# Reading a nanobody's interface with a DUF1934 protein

The target is a DUF1934 domain-containing protein from Candidatus Faeciplasma: MRDAIISIKSIQTSGEETDTTEIITEGQYVIVSFDGSLLIRYNETEATGYDGSTTTVNVIDGKWLKMIRTGSSEAELLVELDKKNYCHYNTPFGSLTMGVSAEKVEASYSDEGAHVLAEYIIDVNSLLVGKYSLKIDVRPV

The starting nanobody, numbered sequentially along its chain: QVQLQESGGGLVQAGGSLRLSCAASGSLINVVYEGWYRQAPGKQREFVAISRDERKLYAGSVKGRFTISRDNAKNTVYLQMNSLEPEDTAVYYCNVEKILQNYWGQGTQVTVSA

In silico complex, binder last:
């Protein structure tokens, strides 16, 4: 994997309200030769509240984005166009079923860097939570 | 971006009560759960109380003594701590989980003396 500066902009929306977070961190990326997908990896920090975790993002333009967090916080999220996916989300209340409905999965990438945009809707136990937008920019060092 | 600020900590004698407050700034949307954790010196941070909608869950060591509540108009979460024991001495942290973003406060010290 190649060293890079990873910029992450996360936007959450519910009705008229919006919560935006922007993070710049060190990480790595590679274009996977087997399937041509983009793979991004970075460590979480206190800025996202998941310090002690590592996040891996795997994406194919116009198809899907998978995010896996491991370590102190564990999660899996699959944003797949034309298909609703169900993910389990562990809480102190037990496991919640998270429904993920993709609206957009876009990526462009080369040995000069990458740009990723995913937009999706989450429900928990079939009750709407809100909208999510994830923008990731990768600049090789 | 959301900021959480705890208040209401302090020194209290065993058997006493304290009410912790967690005020939030910014948009608290897409909240999956919110609650309180604590960390004593040399120990790992542990769950104290959490809530989602009307459902509440407490750690066994505080059940019946602590009550979590929320004032939506003030965008504030409370922890009422009654019948405090020296073992409740810790830094108490407010937490809000939103999927992809997990907010923590800076903590407030609670010290319970014999």
């Amino acid at each position: 994997m190649r060293d890079a500066i990873i910029s992450i902009k996360s936007i959450q929306t519910s009705g008229e309200e919006t919560d935006t977070t922007e993070i710049i961190t060190e990480g790595q990326y590679v274009i996977v030769s087997f399937d041509g997908s983009l793979l991004i990896r970075y460590n979480e920090t206190e800025a996202t509240g998941y310090d002690g975790s590592t996040t891996t993002v795997n994406v194919i333009d116009g198809k899907w984005l998978k995010m896996i967090r491991t370590g102190s916080s564990e999660a899996e999220l699959l944003v797949e166009l034309d298909k609703k996916n169900y993910c389990h989300y562990n809480t102190p209340f037990g496991s919640l079923t998270m429904g993920v409905s993709a609206e957009k999965v876009e990526a462009s990438y080369s040995d000069e860097g990458a740009h990723v945009l995913a937009e999706y809707i989450i429900d928990v136990n079939s009750l709407l939570v809100g909208k999510y937008s994830l923008k990731i920019d990768v600049r090789p060092v | 971006q959301v900021q959480l600020q705890e208040s209401g900590g302090g020194l209290v004698q065993a058997g006493g009560s304290l009410r912790l407050s967690c005020a939030a700034s910014g948009s608290l949307i897409n909240v999956v759960y919110e609650g309180w954790y604590r960390q004593a010196p040399g120990k790992q941070r542990e769950f104290v109380a959490i809530s989602r909608d009307e459902r509440k869950l407490y750690a066994g060591s505080v059940k019946g003594r602590f009550t979590i509540s929320r004032d939506n108009a003030k965008n504030t979460v409370y922890l009422q701590m009654n019948s405090l024991e020296p073992e409740d001495t810790a830094v108490y942290y407010c937490n809000v989980e939103k999927i992809l973003q997990n907010y923590w406060g800076q903590g407030t010290q609670v010290t319970v003396s014999a």

The site spans several target strands and nearby loops. The nanobody's CDR1 loop meets the strands around the target's Gln12 and Asp19, CDR2 covers its Pro92 and Phe93, and CDR3 reaches among its Tyr50, Tyr89 and Tyr132. All structures and effects on binding here are computed, not measured. Replacements are always in the nanobody.

## Step 1: Arg55Glu/Ile99Leu/Gln101Asn

Problem: Arg55 in CDR2 touches target Phe93. In CDR3, Ile99 nestles against target Tyr89, Met98, Ile122 and Tyr132, and Gln101 meets target Thr48 and Tyr50. What does replacing all three do?

Solution: The modelled interface holds steady, and the start remains the running best. Glu55 and Leu99 keep the same side-chain neighbours, which may explain the tolerance, while Asn101 hydrogen-bonds to target Thr21.

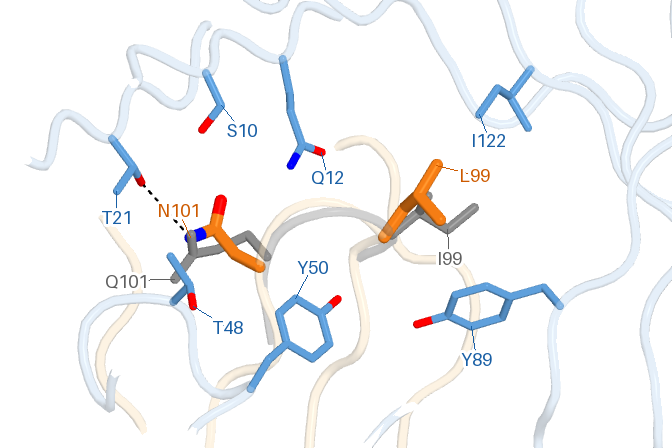
Ile99Leu/Gln101Asn near target Tyr50, Tyr89 and Ile122, with old side chains gray, new ones orange and target residues blue. In every panel, a dashed line is a polar contact in that particular model; the text follows the consensus of the predictions, so the two can differ.

## Step 2: Arg52Lys/Lys98Met/Gln101Asn

Problem: Arg52 in CDR2 touches target Phe93, and Lys98 in CDR3 forms a salt bridge with target Asp19. How do these replacements fare alongside Gln101Asn?

Solution: The trio is predicted to impair binding. Lys52 retains its contact, but Met98 loses the salt bridge and backbone bonds to target Gln12 and Tyr132, a plausible cause.

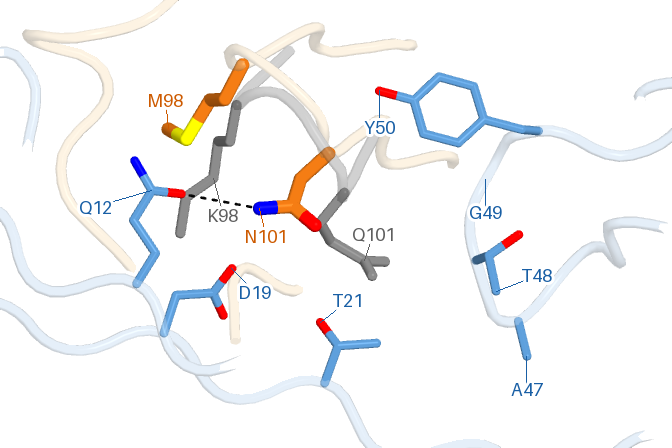
Lys98Met/Gln101Asn near target Gln12, Asp19 and Tyr50.

## Step 3: Ser27Ala/Asn30Ser/Ile99Met

Problem: In CDR1, Ser27 hydrogen-bonds to target Glu17 and Thr18, and Asn30 to target Gln12. What if both shrink and the branched Ile99 becomes methionine?

Solution: The modelled interface deteriorates. Ala27 lacks the bonding hydroxyl, and Met99 leaves target Ile122 and Tyr132. Ser30's new bonds to target Val129 and Tyr132 apparently cannot compensate.

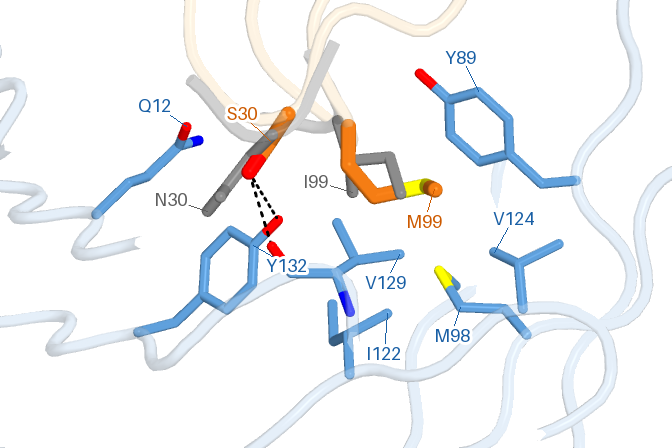
Asn30Ser/Ile99Met near target Gln12, Ile122 and Tyr132.

## Step 4: Lys98Met

Problem: Lys98 engages target Gln12, Asp19 and Tyr132. What does methionine do on its own?

Solution: It is predicted to impair binding. Its backbone bonds to target Tyr89 instead, and the nanobody's Ile29 loses target Gln12 through Ser14. In this design, the lysine may hold the loops in place.

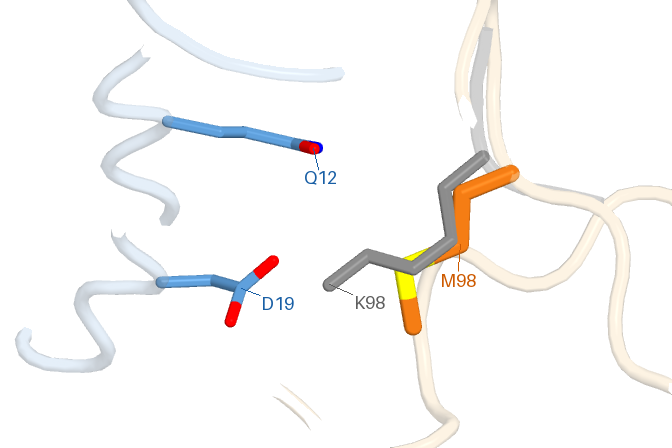
Lys98Met beside target Gln12 and Asp19.

## Step 5: Ile50Tyr

Problem: Ile50 in CDR2 rests against target Pro92 and Phe93. How does an aromatic ring compare?

Solution: Predicted binding is essentially unchanged, so the start stays. The new tyrosine touches the same pair, suggesting that extra bulk adds little here.

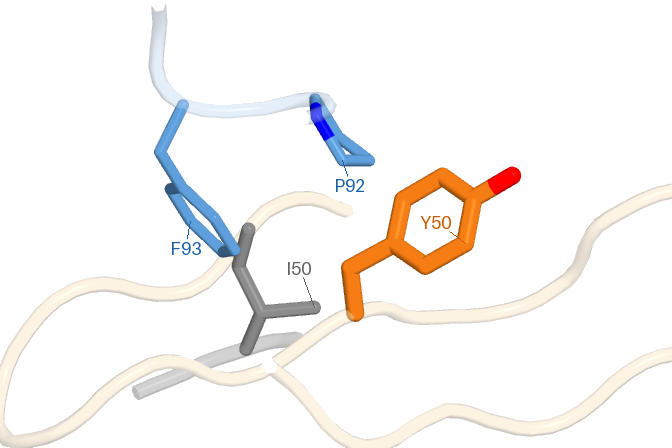
Ile50Tyr beside target Pro92 and Phe93.

## Step 6: Lys98Leu

Problem: What happens when branched leucine replaces the lysine paired with target Asp19?

Solution: The modelled interface deteriorates. Leu98 bonds through its backbone to target Tyr89, and the nanobody's Ile29 loses contacts as in step 4. The shared rearrangement suggests that methionine's shape was not the issue.

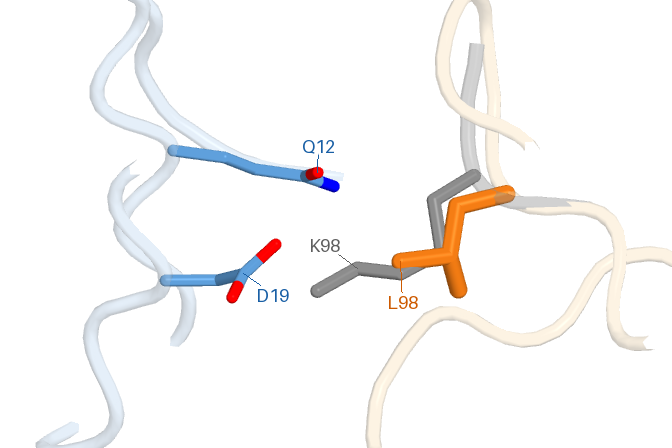
Lys98Leu beside target Gln12 and Asp19.

## Step 7: Glu97Arg/Lys98Met/Ile99Leu

Problem: Glu97 in CDR3 hydrogen-bonds to target Tyr50 and Tyr89. What follows from reversing its charge while replacing the next two residues?

Solution: Predicted binding stays about level, and nothing is carried forward. Arg97 loses those bonds and approaches the like-charged target Arg69, while Leu99 touches target Tyr89 and Val124. New contacts from the nanobody's Val32 and Leu100 may offset the losses.

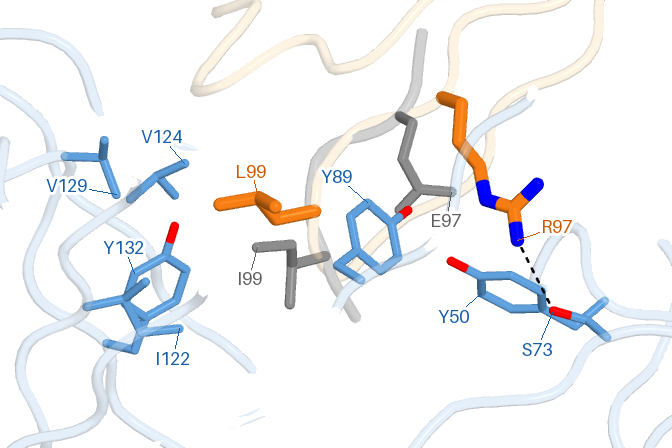
Glu97Arg/Ile99Leu near target Tyr50, Tyr89 and Val124.

## Step 8: Ile29Phe/Ser51Tyr

Problem: Ile29 in CDR1 lies across target Gln12 to Ser14 and Glu17 to Asp19, while Ser51 in CDR2 only grazes target Phe93. What do two aromatics do?

Solution: The modelled interface neither improves nor deteriorates, leaving the start in place. Phe29 covers the same surface and Tyr51 remains peripheral, so the rings seem to find no new partners.

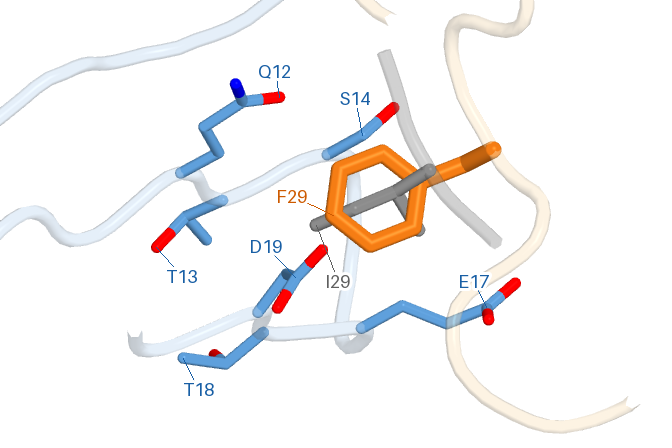
Ile29Phe beside target Gln12, Ser14, Glu17 and Asp19.

## Step 9: Leu57Phe/Lys98Met/Leu100Ile

Problem: Leu57 in CDR2 touches target Pro92 and Phe93. Leu100 in CDR3 meets target Met67 and bonds through its backbone to target Tyr50. How does replacing both combine with Lys98Met?

Solution: This set is predicted to impair binding. Phe57 loses target Pro92, Met98 makes only faint contact, and Ile100 turns to target Ser10 and Tyr132. Any of these could contribute.

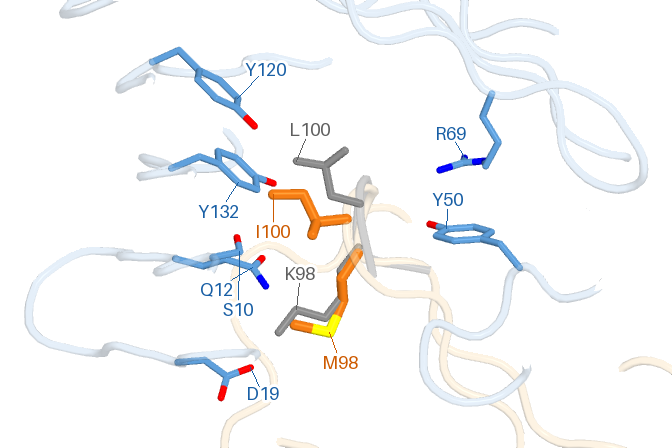
Lys98Met/Leu100Ile near target Ser10, Asp19 and Tyr132.

## Step 10: Ser27Phe/Tyr103Gln

Problem: Ser27 hydrogen-bonds to target Glu17 and Thr18, and Tyr103 in CDR3 to target Asp19 and Thr21. What happens when both change?

Solution: The modelled interface deteriorates sharply, and the nanobody shifts position. Phe27 leans on target Asp19, while Gln103 finds no lasting partner. Together, the two hydroxyl-bearing residues probably anchor the nanobody to this polar strand.

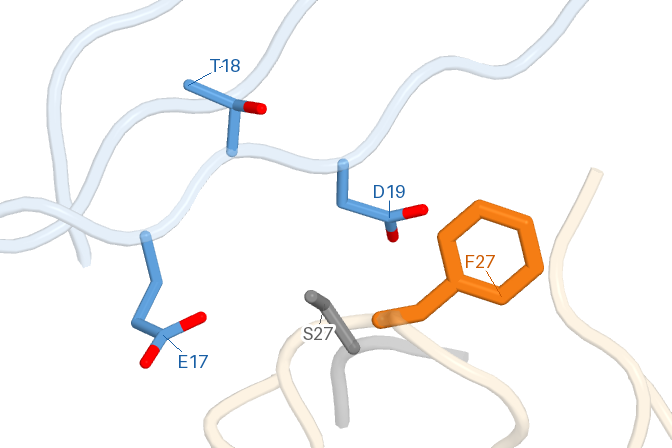
Ser27Phe beside target Glu17, Thr18 and Asp19.

## Step 11: Leu57Asp

Problem: Leu57 sits against the nonpolar target Pro92 and Phe93. What does a negative charge do there?

Solution: Predicted binding hardly moves, and the start stays. Asp57 keeps only target Phe93, suggesting that the proline contact matters little.

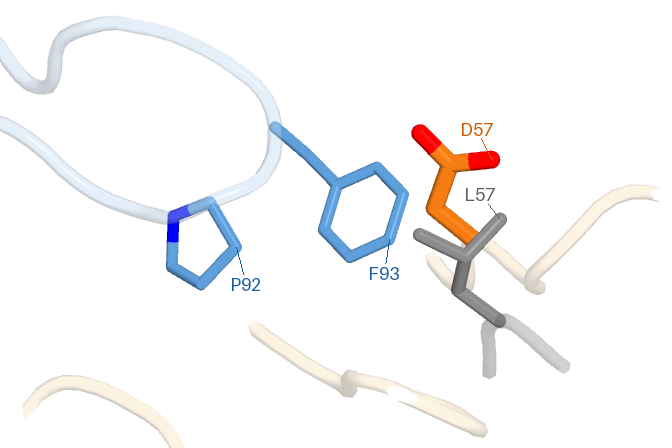
Leu57Asp beside target Pro92 and Phe93.

## Step 12: Ile50Val/Glu97Asp

Problem: Ile50 touches target Pro92 and Phe93, and Glu97 bonds to target Tyr50 and Tyr89. What if each loses one carbon?

Solution: The pair is predicted to improve binding and becomes the running best. Both residues keep their partners, so the contacts do not explain the gain. A shorter acid might hold the tyrosine hydroxyls more rigidly, but neither replacement is tested alone.

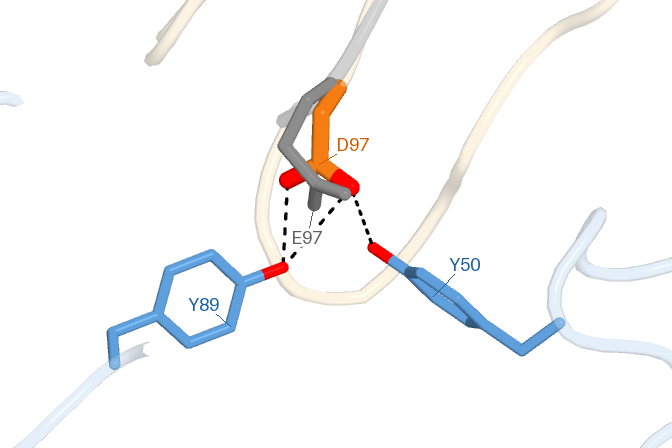
Glu97Asp beside target Tyr50 and Tyr89.

## Step 13: Ile29Val/Gln101Asp

Problem: Ile29 spans the target strands around Gln12 and Glu17, and Gln101 now hydrogen-bonds to target Thr21. How do valine and aspartate compare?

Solution: They are predicted to impair binding severely. Val29 keeps only target Ser14 and Glu17, and Asp101 sits near the negative target Asp19. Lost coverage and charge repulsion may both contribute.

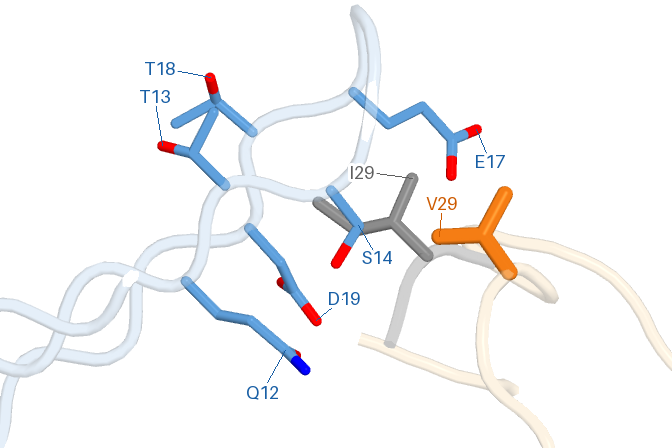
Ile29Val beside target Gln12, Ser14 and Glu17.

## Step 14: Tyr33Glu/Asp97Ser/Asn102Thr

Problem: Tyr33 in CDR1 touches target Thr91 and Pro92. In CDR3, Asp97 bonds to target Tyr50 and Tyr89, and Asn102 to the backbone of target Thr48 and Gly49. What does changing all three do?

Solution: The modelled interface deteriorates steeply. Glu33 bonds to target Thr91 but leaves Pro92, Ser97 scarcely reaches target Tyr89, and Thr102 holds only target Tyr50. Losing several anchors at once is the likely cause.

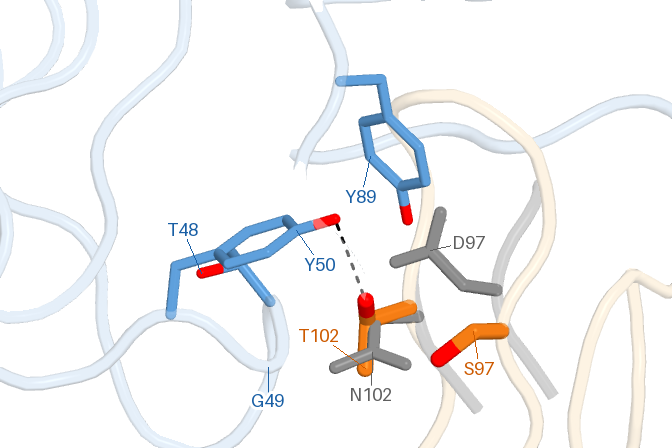
Asp97Ser/Asn102Thr near target Thr48, Gly49, Tyr50 and Tyr89.

## Step 15: Lys98Met

Problem: Lys98 still pairs with target Asp19, but the running best now carries Val50 and Asp97. What does methionine do here?

Solution: The modelled interface improves, and Met98 is carried forward. Unlike in step 4, it keeps the backbone bond to target Gln12 and lies against target Gln12 and Asp19. The salt bridge seems dispensable when the loop stays seated, perhaps with help from the neighbouring Asp97.

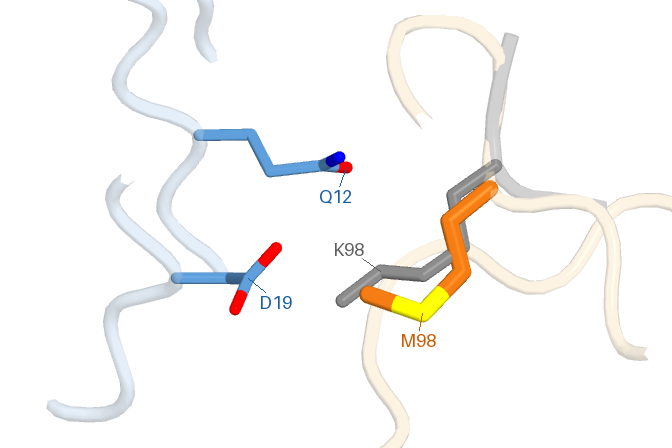
Lys98Met beside target Gln12 and Asp19.

## Step 16: Asn30His

Problem: Asn30 hydrogen-bonds to target Gln12 and touches target Val129 and Tyr132. How does histidine fare?

Solution: Histidine is predicted to impair binding. It bonds to target Val129's backbone instead and touches target Gln12 and Ser14. It may unsettle its neighbours, since the nanobody's Ser27, Met98 and Ile99 all lose contacts.

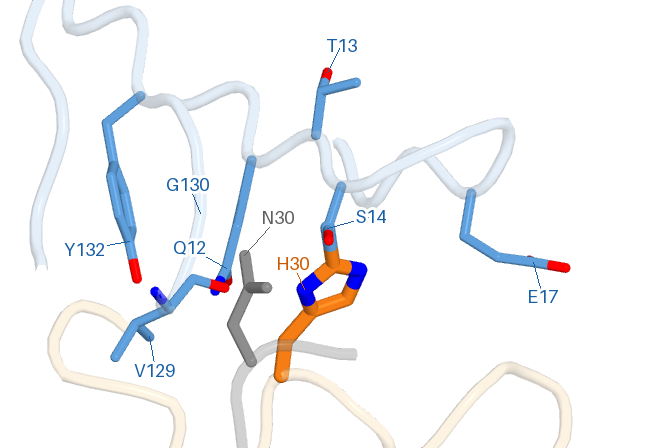
Asn30His near target Gln12, Ser14 and Val129.

## Step 17: Lys56Met/Gln101Asn

Problem: Lys56 in CDR2 only brushes target Phe93, while Gln101 touches target Thr21 and Thr48. What does this pair do?

Solution: The modelled interface deteriorates. Met56 stays peripheral, and Asn101 bonds to target Thr21 but loses Thr48. Shorter reach may matter in this design, although step 1 tolerated asparagine.

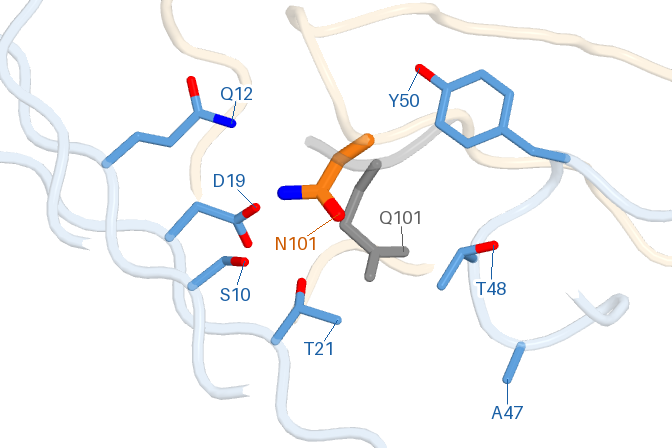
Gln101Asn near target Thr21 and Thr48.

## Step 18: Asn30Tyr/Lys56Met/Leu100Phe

Problem: Asn30 bonds to target Gln12, Lys56 skims target Phe93, and Leu100 now touches target Ser10 and Tyr132. What do two rings and a methionine bring?

Solution: The combination is predicted to improve binding and becomes the running best. Tyr30 rests on target Val124 and Val129. Phe100 settles among target Met67, Ala75, Glu76, Leu77 and Tyr89, its backbone bonding to target Tyr50 and Tyr89. Met56 remains marginal, so burying nonpolar surface under the rings is the likeliest reason, though neither is tested alone.

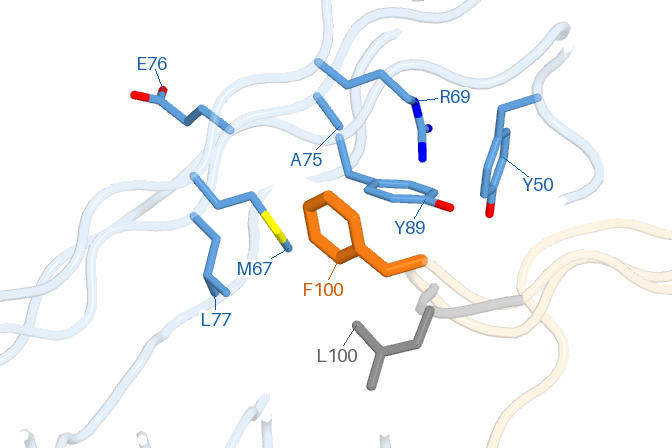
Leu100Phe near target Met67, Leu77 and Tyr89.

## What this target wants

The best design carries Asn30Tyr/Ile50Val/Lys56Met/Glu97Asp/Lys98Met/Leu100Phe. Its interface is confidently modelled, and it is predicted to bind far better than the start.

Its sequence: QVQLQESGGGLVQAGGSLRLSCAASGSLIYVVYEGWYRQAPGKQREFVAVSRDERMLYAGSVKGRFTISRDNAKNTVYLQMNSLEPEDTAVYYCNVDMIFQNYWGQGTQVTVSA

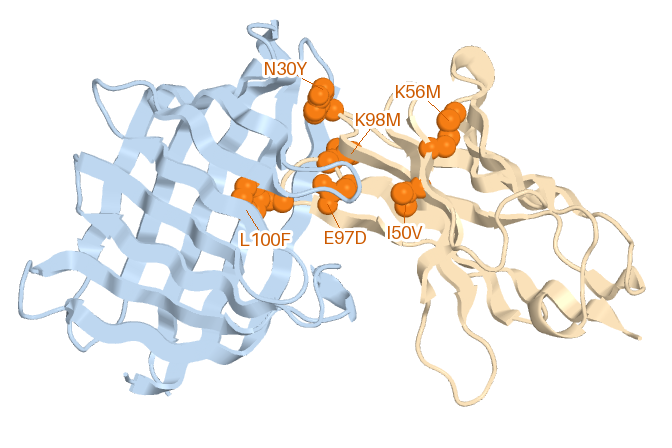
The final complex, with the target pale blue, the nanobody pale orange and side chains that differ from the start as orange spheres.

The predictions favor a CDR3 that combines nonpolar bulk with well-placed hydrogen bonds. That means aspartate at 97 for target Tyr50 and Tyr89, a branched hydrophobe at 99, and phenylalanine at 100 near target Met67 and Leu77. Methionine at 98 is favored only once Val50 and Asp97 are present. The nanobody's Gln101, Asn102 and Tyr103 are best kept, although each is replaced only in combination.

In CDR1, the predictions favor serine at 27, a large hydrophobe at 29, and tyrosines at 30 and 33, facing target Val129 and Pro92 respectively. CDR2 appears more forgiving around target Phe93.

The combinations to avoid are those that strip hydroxyls from positions 27 and 103, shrink 29 while placing an acid at 101 near target Asp19, or give up the anchors at 33, 97 and 102 together.